User: The target is a DUF6877 domain-containing protein from Listeria.

Target sequence: MSQPDYLAELEAISDKVPLVVLADVNNRINDWILSGGKATDNYVKQKVDYAKMWAEKGAKDSEQI

Starting nanobody sequence: QLQLVESGGGLVQAGGSMRLSCAASGSISLQAMGWHRQAPGKQRELVAAIIGGKTKYDDSVKGRFTISRDNTKNTVYLQMNSLKVEDTAVYYCARATDAMSAEAFYWGQGTQVTVSS

Co-folded model of the target and the binder:
């Protein structure tokens, strides 16, 4: 079984996330890993899911002309 | 997954210096990246990690090795100074899962570093 790769998911959508949200999410994830956490932890999933919500919101907003 | 290709290894005399490069096939700007090594007869070990703008090193290499990256070139580097015979190993670039262990999502093919006395 492959490990979940939440940081790869974040990279793939990063251009669709508002910059301040992306910076906050990335900083929190980096601090987690530097403190002994793992990129596969549920904490990281939660932060990436939060960023995905903003990416989806921005995509819907940008579809309006 | 990104392709990771290491280069820059070879033979070097003890006390010498060498720089390893790891070219990624795509963006690594948000990734945790690392260098690991495996000496003959030993388990693979974490040497250095770079996470955002911060770095961590195994105690055996602190002050001698420097990890860095250039996100515009999707490349990670390991500058190795004051090399010792015990630094002889195959060095692997990795998409790291953490900053404490020898685990990673995946590795490059590795580059041999041989330090002669």
């Amino acid at each position: 079984m492959s490990q979940p790769d939440y940081l790869a998911e974040l990279e793939a959508i990063s251009d669709k996330v508002p910059l301040v949200v992306l910076a906050d999410v990335n900083n929190r994830i980096n601090d987690w890993i530097l403190s002994g956490g793992k990129a596969t932890d549920n904490y990281v999933k939660q932060k990436v899911d939060y960023a995905k919500m903003w990416a989806e919101k921005g995509a819907k907003d940008s579809e309006q002309i | 997954q990104l392709q990771l290709v290491e280069s820059g290894g070879g033979l070097v005399q003890a006390g010498g210096s060498m720089r390893l490069s790891c070219a990624a096939s795509g963006s690594i700007s948000l990734q945790a990246m690392g260098w690991h090594r495996q000496a003959p007869g030993k388990q693979r070990e974490l040497v250095a990690a770079i996470i955002g703008g911060k770095t961590k090193y195994d105690d055996s290499v602190k002050g001698r090795f420097t990890i860095s990256r250039d996100n515009t070139k999707n490349t990670v580097y390991l500058q190795m100074n004051s090399l010792k015979v015990e630094d002889t190993a195959v060095y692997y670039c990795a998409r790291a899962t953490d900053a404490m262990s020898a685990e990673a999502f995946y590795w490059g093919q590795g580059t041999q570093v041989t330090v002669s006395s």

Model: All the structures and binding outcomes discussed here are computed predictions, not laboratory measurements.

User: The first mutant has histidine in place of Gly52, a residue in the binder's CDR2 that just grazes target Asn30. What happens?

Model: Predicted affinity falls sharply, and no reliable binding pose emerges. There may be too little room for a ring where glycine has no side chain. The starting design remains the template, the best design so far and the base for the next edit.

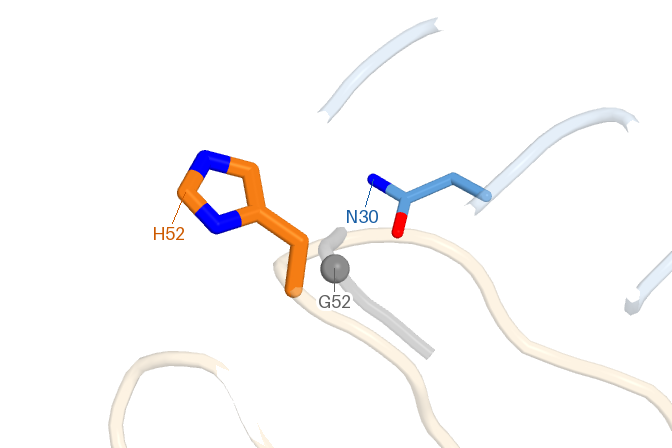
Histidine in place of binder Gly52 near target Asn30, with the old residue in gray, the new one in orange and target residues in blue. In every panel, a dashed line is a polar contact in that particular model; the text goes by what most predictions agree on, which may be fewer bonds.

User: What about lysine in place of Ser29, in CDR1? The serine hydrogen-bonds to target Glu11.

Model: This mutant comes out ahead in the prediction and becomes the template. Lys29 gives up the hydrogen bond and only brushes target Glu11 and Ser14, so direct contacts don't explain the gain. Longer-range attraction between lysine and the negative glutamate may contribute.

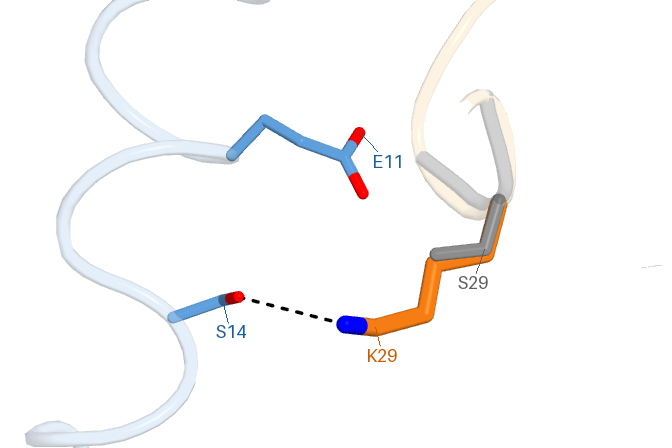
Lysine in place of binder Ser29, with target Glu11 and Ser14.

User: In CDR3, Phe105 rests against target Asp5, Ala39 and Thr40. How does asparagine in place of Phe105 fare?

Model: The modelled interface deteriorates badly, and the binder can't be placed with confidence. A small polar amide probably cannot replace the broad packing surface of the ring.

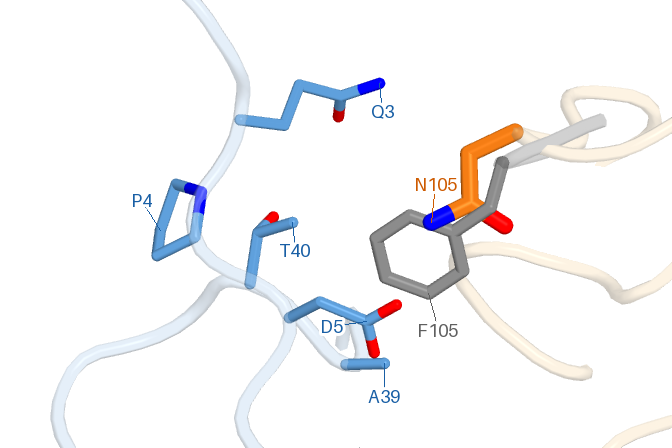
Asparagine in place of binder Phe105, overlaid on the template's pose near target Asp5, Ala39 and Thr40.

User: And isoleucine in place of Ala32? This CDR1 alanine hardly reaches target Leu7 and Ile33.

Model: The edit is predicted to stabilize the complex, and it joins Lys29 in the template. Isoleucine packs against both of those helix residues, probably filling hydrophobic space that alanine's methyl group leaves open.

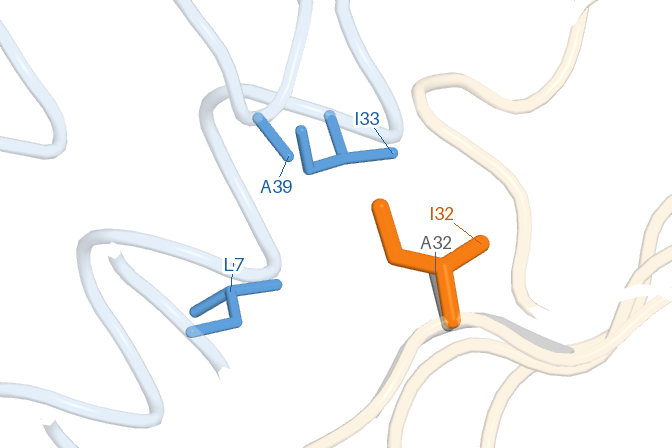
Isoleucine in place of binder Ala32, with target Leu7, Ile33 and Ala39.

User: What does methionine in place of Phe105 do, where the binder's ring meets target Asp5, Ala39 and Thr40?

Model: Predicted affinity falls. Methionine lies against target Gln3 and Asp5 but no longer against Ala39 and Thr40. Binder Tyr106 gains a hydrogen bond to target Asp5, while binder Met100 loses its packing against target Gly36. A flexible chain, though hydrophobic, seems to span these target loops less well than the ring.

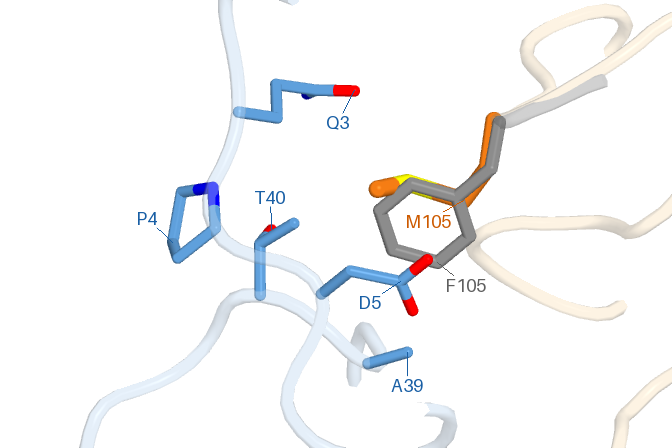
Methionine in place of binder Phe105, with target Gln3, Asp5, Ala39 and Thr40.

User: And glutamate in place of Phe105, facing those same target residues?

Model: It is far inferior by the score and yields no trustworthy pose. The likely costs are the missing ring and a negative charge beside target Asp5.

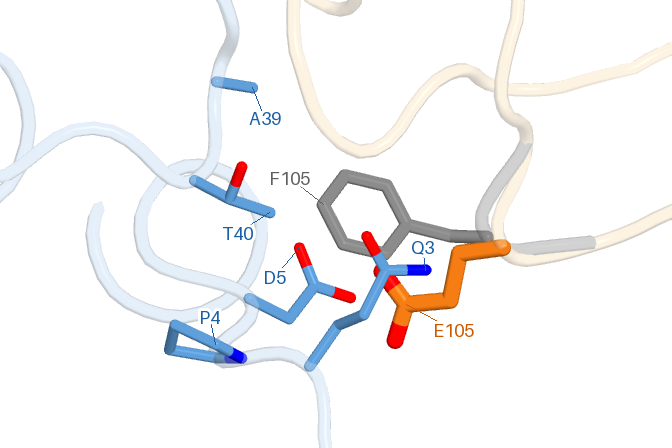
Glutamate in place of binder Phe105, overlaid on the template's pose near target Asp5, Ala39 and Thr40.

User: Thr97 in CDR3 forms a backbone-to-backbone hydrogen bond with target Ala39. What follows from glutamate in place of Thr97?

Model: The mutant comes out behind in the prediction. The backbone bond survives, but the salt bridge between binder Glu103 and target Lys38 disappears. Another acidic side chain may disturb the charge pairing around that lysine.

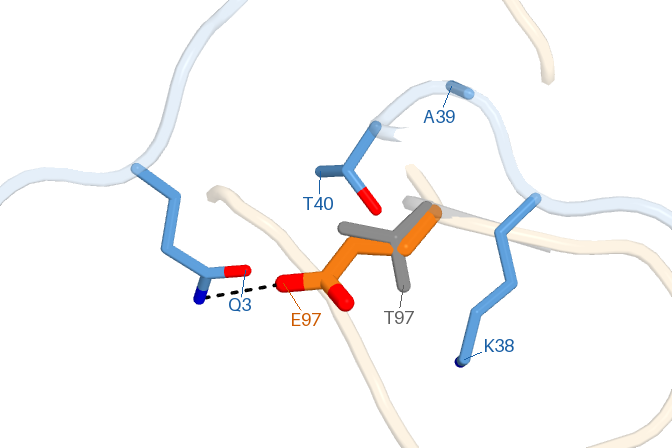
Glutamate in place of binder Thr97, with target Lys38, Ala39 and Thr40.

User: How about histidine in place of Ala104, a CDR3 residue in faint contact with target Gln3?

Model: This is predicted to destabilize the complex severely, leaving its arrangement uncertain. Losing so light a contact doesn't explain that. Perhaps the larger side chain crowds the target or reshapes CDR3.

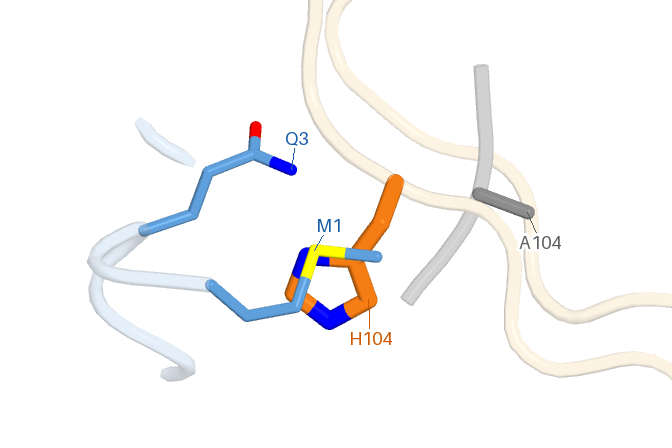
Histidine in place of binder Ala104, overlaid on the template's pose near target Met1 and Gln3.

User: Ser27 in CDR1 both touches target Glu11 and hydrogen-bonds to it. What is the effect of histidine in place of Ser27?

Model: Predicted affinity holds about steady, and the template keeps serine. Histidine still leans on target Glu11 without the hydrogen bond, which suggests that the bond adds little.

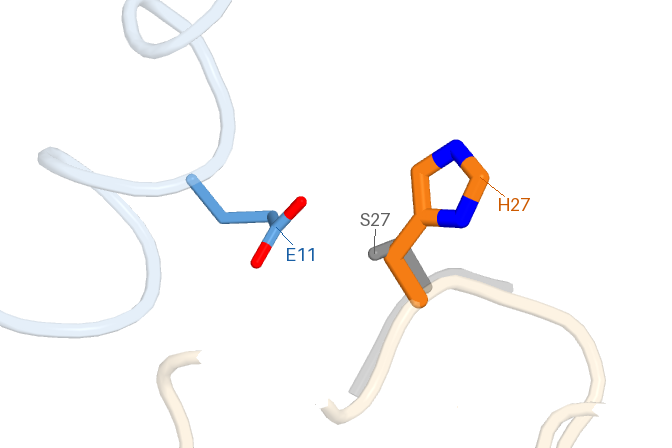
Histidine in place of binder Ser27, with target Glu11.

User: And valine in place of Met100, which sits in CDR3 against target Gly36?

Model: The two are about level by the score, so methionine stays. The shorter valine only skims target Gly36, implying that close packing there matters little.

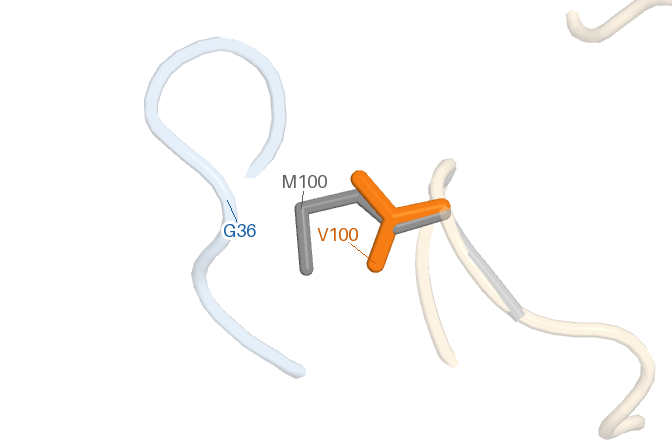
Valine in place of binder Met100, with target Gly36.

User: Next is tyrosine in place of Gln31, in CDR1. The glutamine packs against target Leu7 and hydrogen-bonds to its backbone, as well as to target Glu11.

Model: Predicted affinity rises, and Tyr31 enters the template. Its ring lies along target Leu7, Ala8 and Glu11. Glutamine's hydrogen bonds go, as do binder Ser27's contacts with target Glu11 and binder Leu30's backbone bond to it. Meanwhile, binder Lys56 gains a hydrogen bond to the backbone of target Leu34. Aromatic packing on the helix, perhaps helped by that new bond, appears to outweigh the losses.

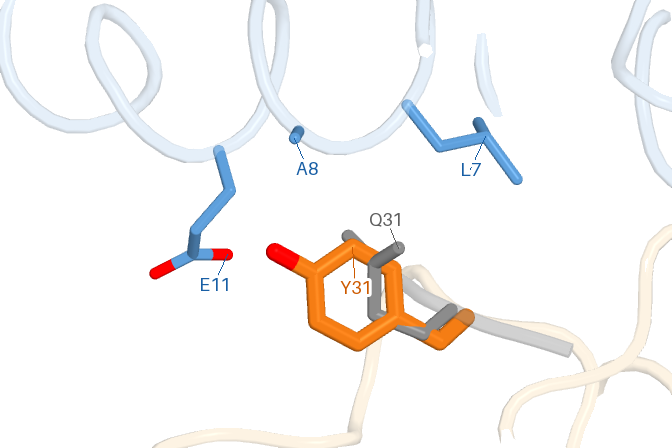
Tyrosine in place of binder Gln31, with target Leu7, Ala8 and Glu11.

User: What about asparagine in place of Gly52, where the binder only just reaches target Asn30?

Model: The modelled interface deteriorates. Asparagine makes glancing contacts with target Asn26, Asn27 and Asn30, and binder Leu30 stops packing against target Asn26. Taken with the histidine mutant, this suggests that the position needs glycine's small size or backbone freedom.

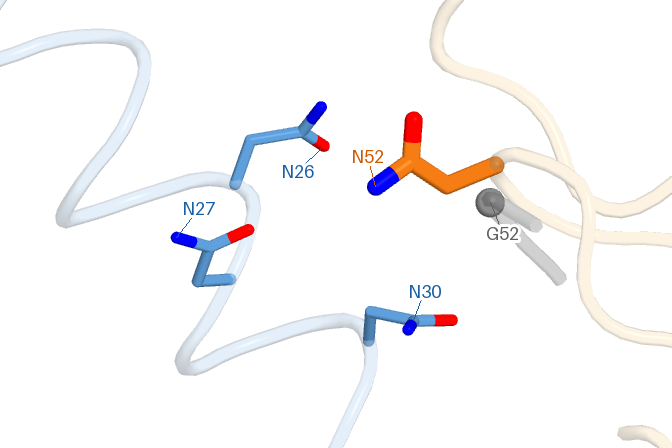
Asparagine in place of binder Gly52, with target Asn26, Asn27 and Asn30.

User: In the current template, binder Ile32 presses against target Ile33. How does glutamine in place of Ile32 compare?

Model: It comes out far behind in the prediction. Glutamine finds no lasting contact with the target, the binder shifts, and its Glu103 loses the salt bridge to target Lys38. Since isoleucine also outranks alanine, this spot probably rewards nonpolar bulk.

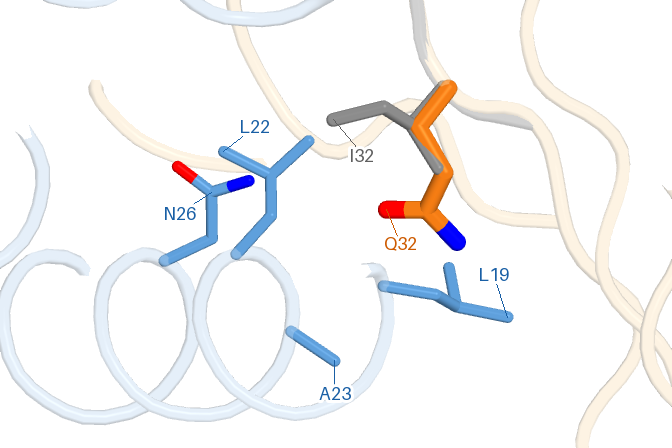
Glutamine in place of binder Ile32, with the template overlaid on the mutant's pose near target Leu19, Leu22, Ala23 and Asn26.

User: Ile51 in CDR2 lies against target Asn30, Ile33 and Leu34. What happens with proline in place of Ile51?

Model: Predicted affinity is essentially unchanged, and the template keeps isoleucine. Proline covers the same residues, although binder Lys56 loses its hydrogen bond to the backbone of target Leu34. Its nonpolar ring seems an adequate substitute.

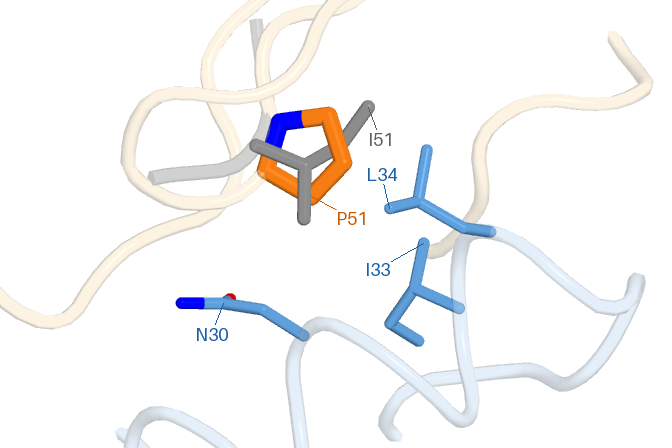
Proline in place of binder Ile51, with target Asn30, Ile33 and Leu34.

User: Binder Phe105 now touches target Gln3 as well as Asp5, Ala39 and Thr40. How does glutamate in place of Phe105 fare on this template?

Model: Predicted affinity again falls steeply, with no dependable pose. Having Tyr31 in the binder apparently cannot offset trading the ring for an acid near target Asp5.

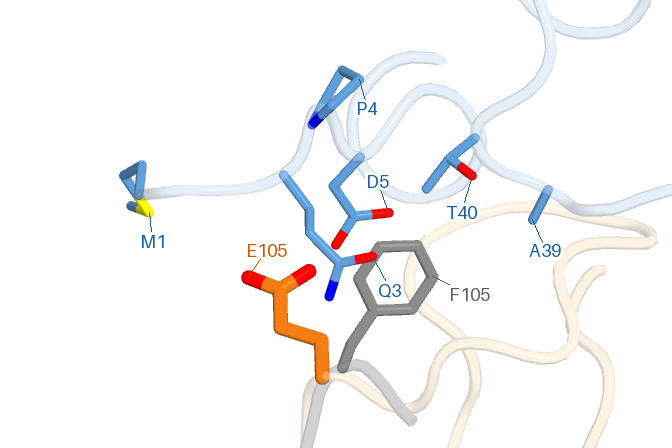
Glutamate in place of binder Phe105, overlaid on the template's pose near target Gln3, Asp5, Ala39 and Thr40.

User: And glycine in place of Arg95, the CDR3 residue that forms a salt bridge with target Asp5?

Model: The edit is predicted to destabilize the complex greatly, and the binder's position becomes unclear. Glycine cannot pair with the aspartate, and it may also loosen the base of the loop.

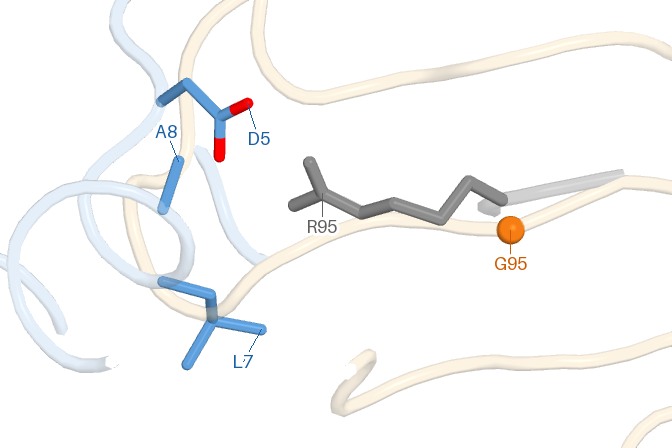
Glycine in place of binder Arg95, overlaid on the template's pose near target Asp5, Leu7 and Ala8.

User: Asp98, also in CDR3, nestles against target Lys38. What does methionine in place of Asp98 do?

Model: The mutant is much inferior by the score, without a convincing pose. Although the aspartate shows no salt bridge, its charge may complement the lysine or help shape CDR3. The contact alone doesn't account for so large a drop.

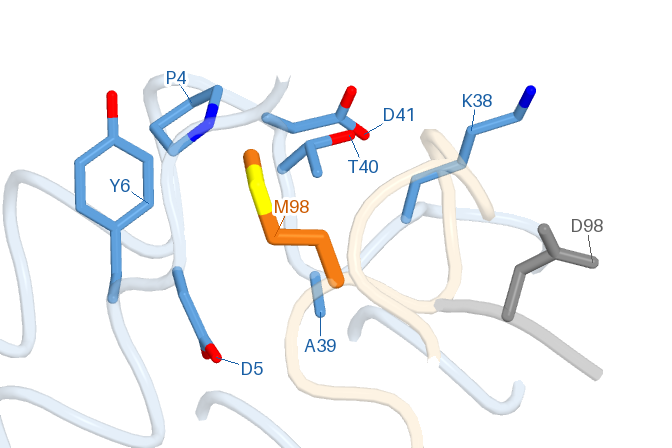
Methionine in place of binder Asp98, overlaid on the template's pose near target Asp5, Lys38, Ala39 and Thr40.

User: What about tyrosine in place of Arg95, the binder's salt-bridge partner for target Asp5?

Model: The modelled interface deteriorates drastically, and no placement is reliable. With both tiny glycine and bulky tyrosine faring poorly, arginine's positive charge and reach are probably what count.

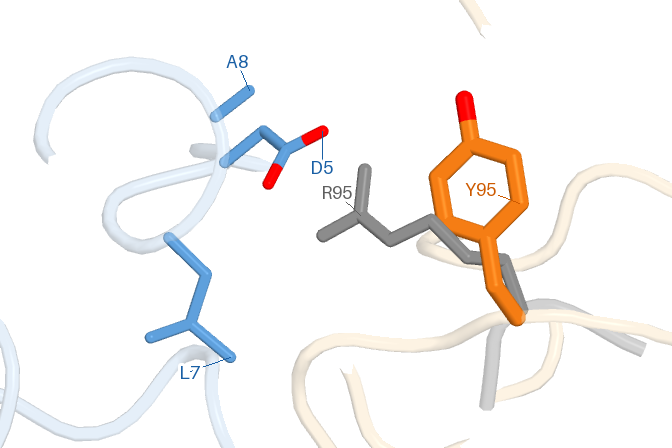
Tyrosine in place of binder Arg95, overlaid on the template's pose near target Asp5, Leu7 and Ala8.

User: And tryptophan in place of Ile51, where the binder meets target Asn30, Ile33 and Leu34?

Model: It comes out roughly even in the prediction, so the template stands. Tryptophan keeps that packing and hydrogen-bonds to the backbone of target Asn30. Binder Lys54 gains contact with target Asn30 and Asp31, forming a salt bridge with the latter. However, binder Leu30 loses its packing against target Asn26, and binder Lys56 its hydrogen bond to target Leu34. The gains and losses may cancel.

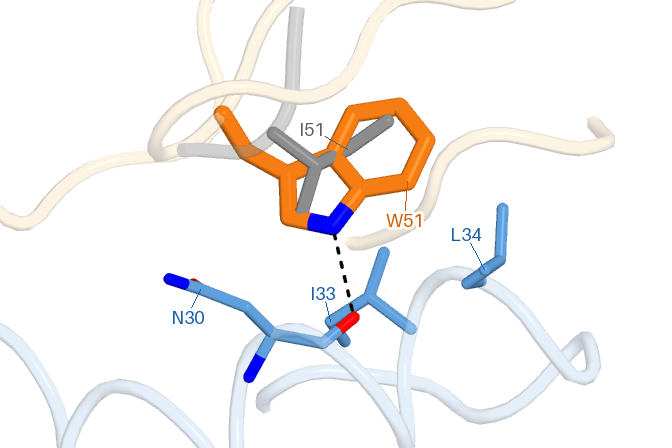
Tryptophan in place of binder Ile51, with target Asn30, Ile33 and Leu34.

User: Which design is best overall?

Model: It is the template with lysine in place of Ser29, tyrosine in place of Gln31 and isoleucine in place of Ala32, all in CDR1. It comes out far ahead of the starting design in the prediction, and its interface is modelled with confidence.

Its sequence: QLQLVESGGGLVQAGGSMRLSCAASGSIKLYIMGWHRQAPGKQRELVAAIIGGKTKYDDSVKGRFTISRDNTKNTVYLQMNSLKVEDTAVYYCARATDAMSAEAFYWGQGTQVTVSS

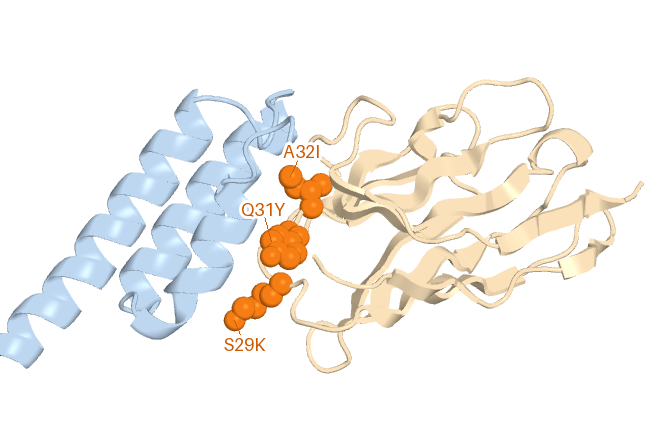
The whole final complex, with the target in pale blue, the binder in pale orange and the side chains that differ from the start as orange spheres.

User: What does this target want from a binder?

Model: Along the target's helices, the predictions favor nonpolar packing from CDR1: aromatic Tyr31 over target Leu7, Ala8 and Glu11, and branched Ile32 against target Ile33. They also prefer lysine to serine at binder position 29, possibly for its charge. In CDR2, position 51 covers target Asn30, Ile33 and Leu34 about equally well with isoleucine, proline or tryptophan.

At the target's loops, the predictions favor keeping CDR3's positive Arg95 paired with target Asp5, its aromatic Phe105 across target Gln3, Asp5, Ala39 and Thr40, and its acidic Asp98 beside target Lys38. The best design also retains binder Glu103's salt bridge to that lysine and binder Thr97's backbone bond to target Ala39.

In the binder, the predictions argue against enlarging Gly52 or Ala104, making position 32 polar, adding an acid at 97 or 105, removing the charge at 95 or 98, and giving up the ring at 105.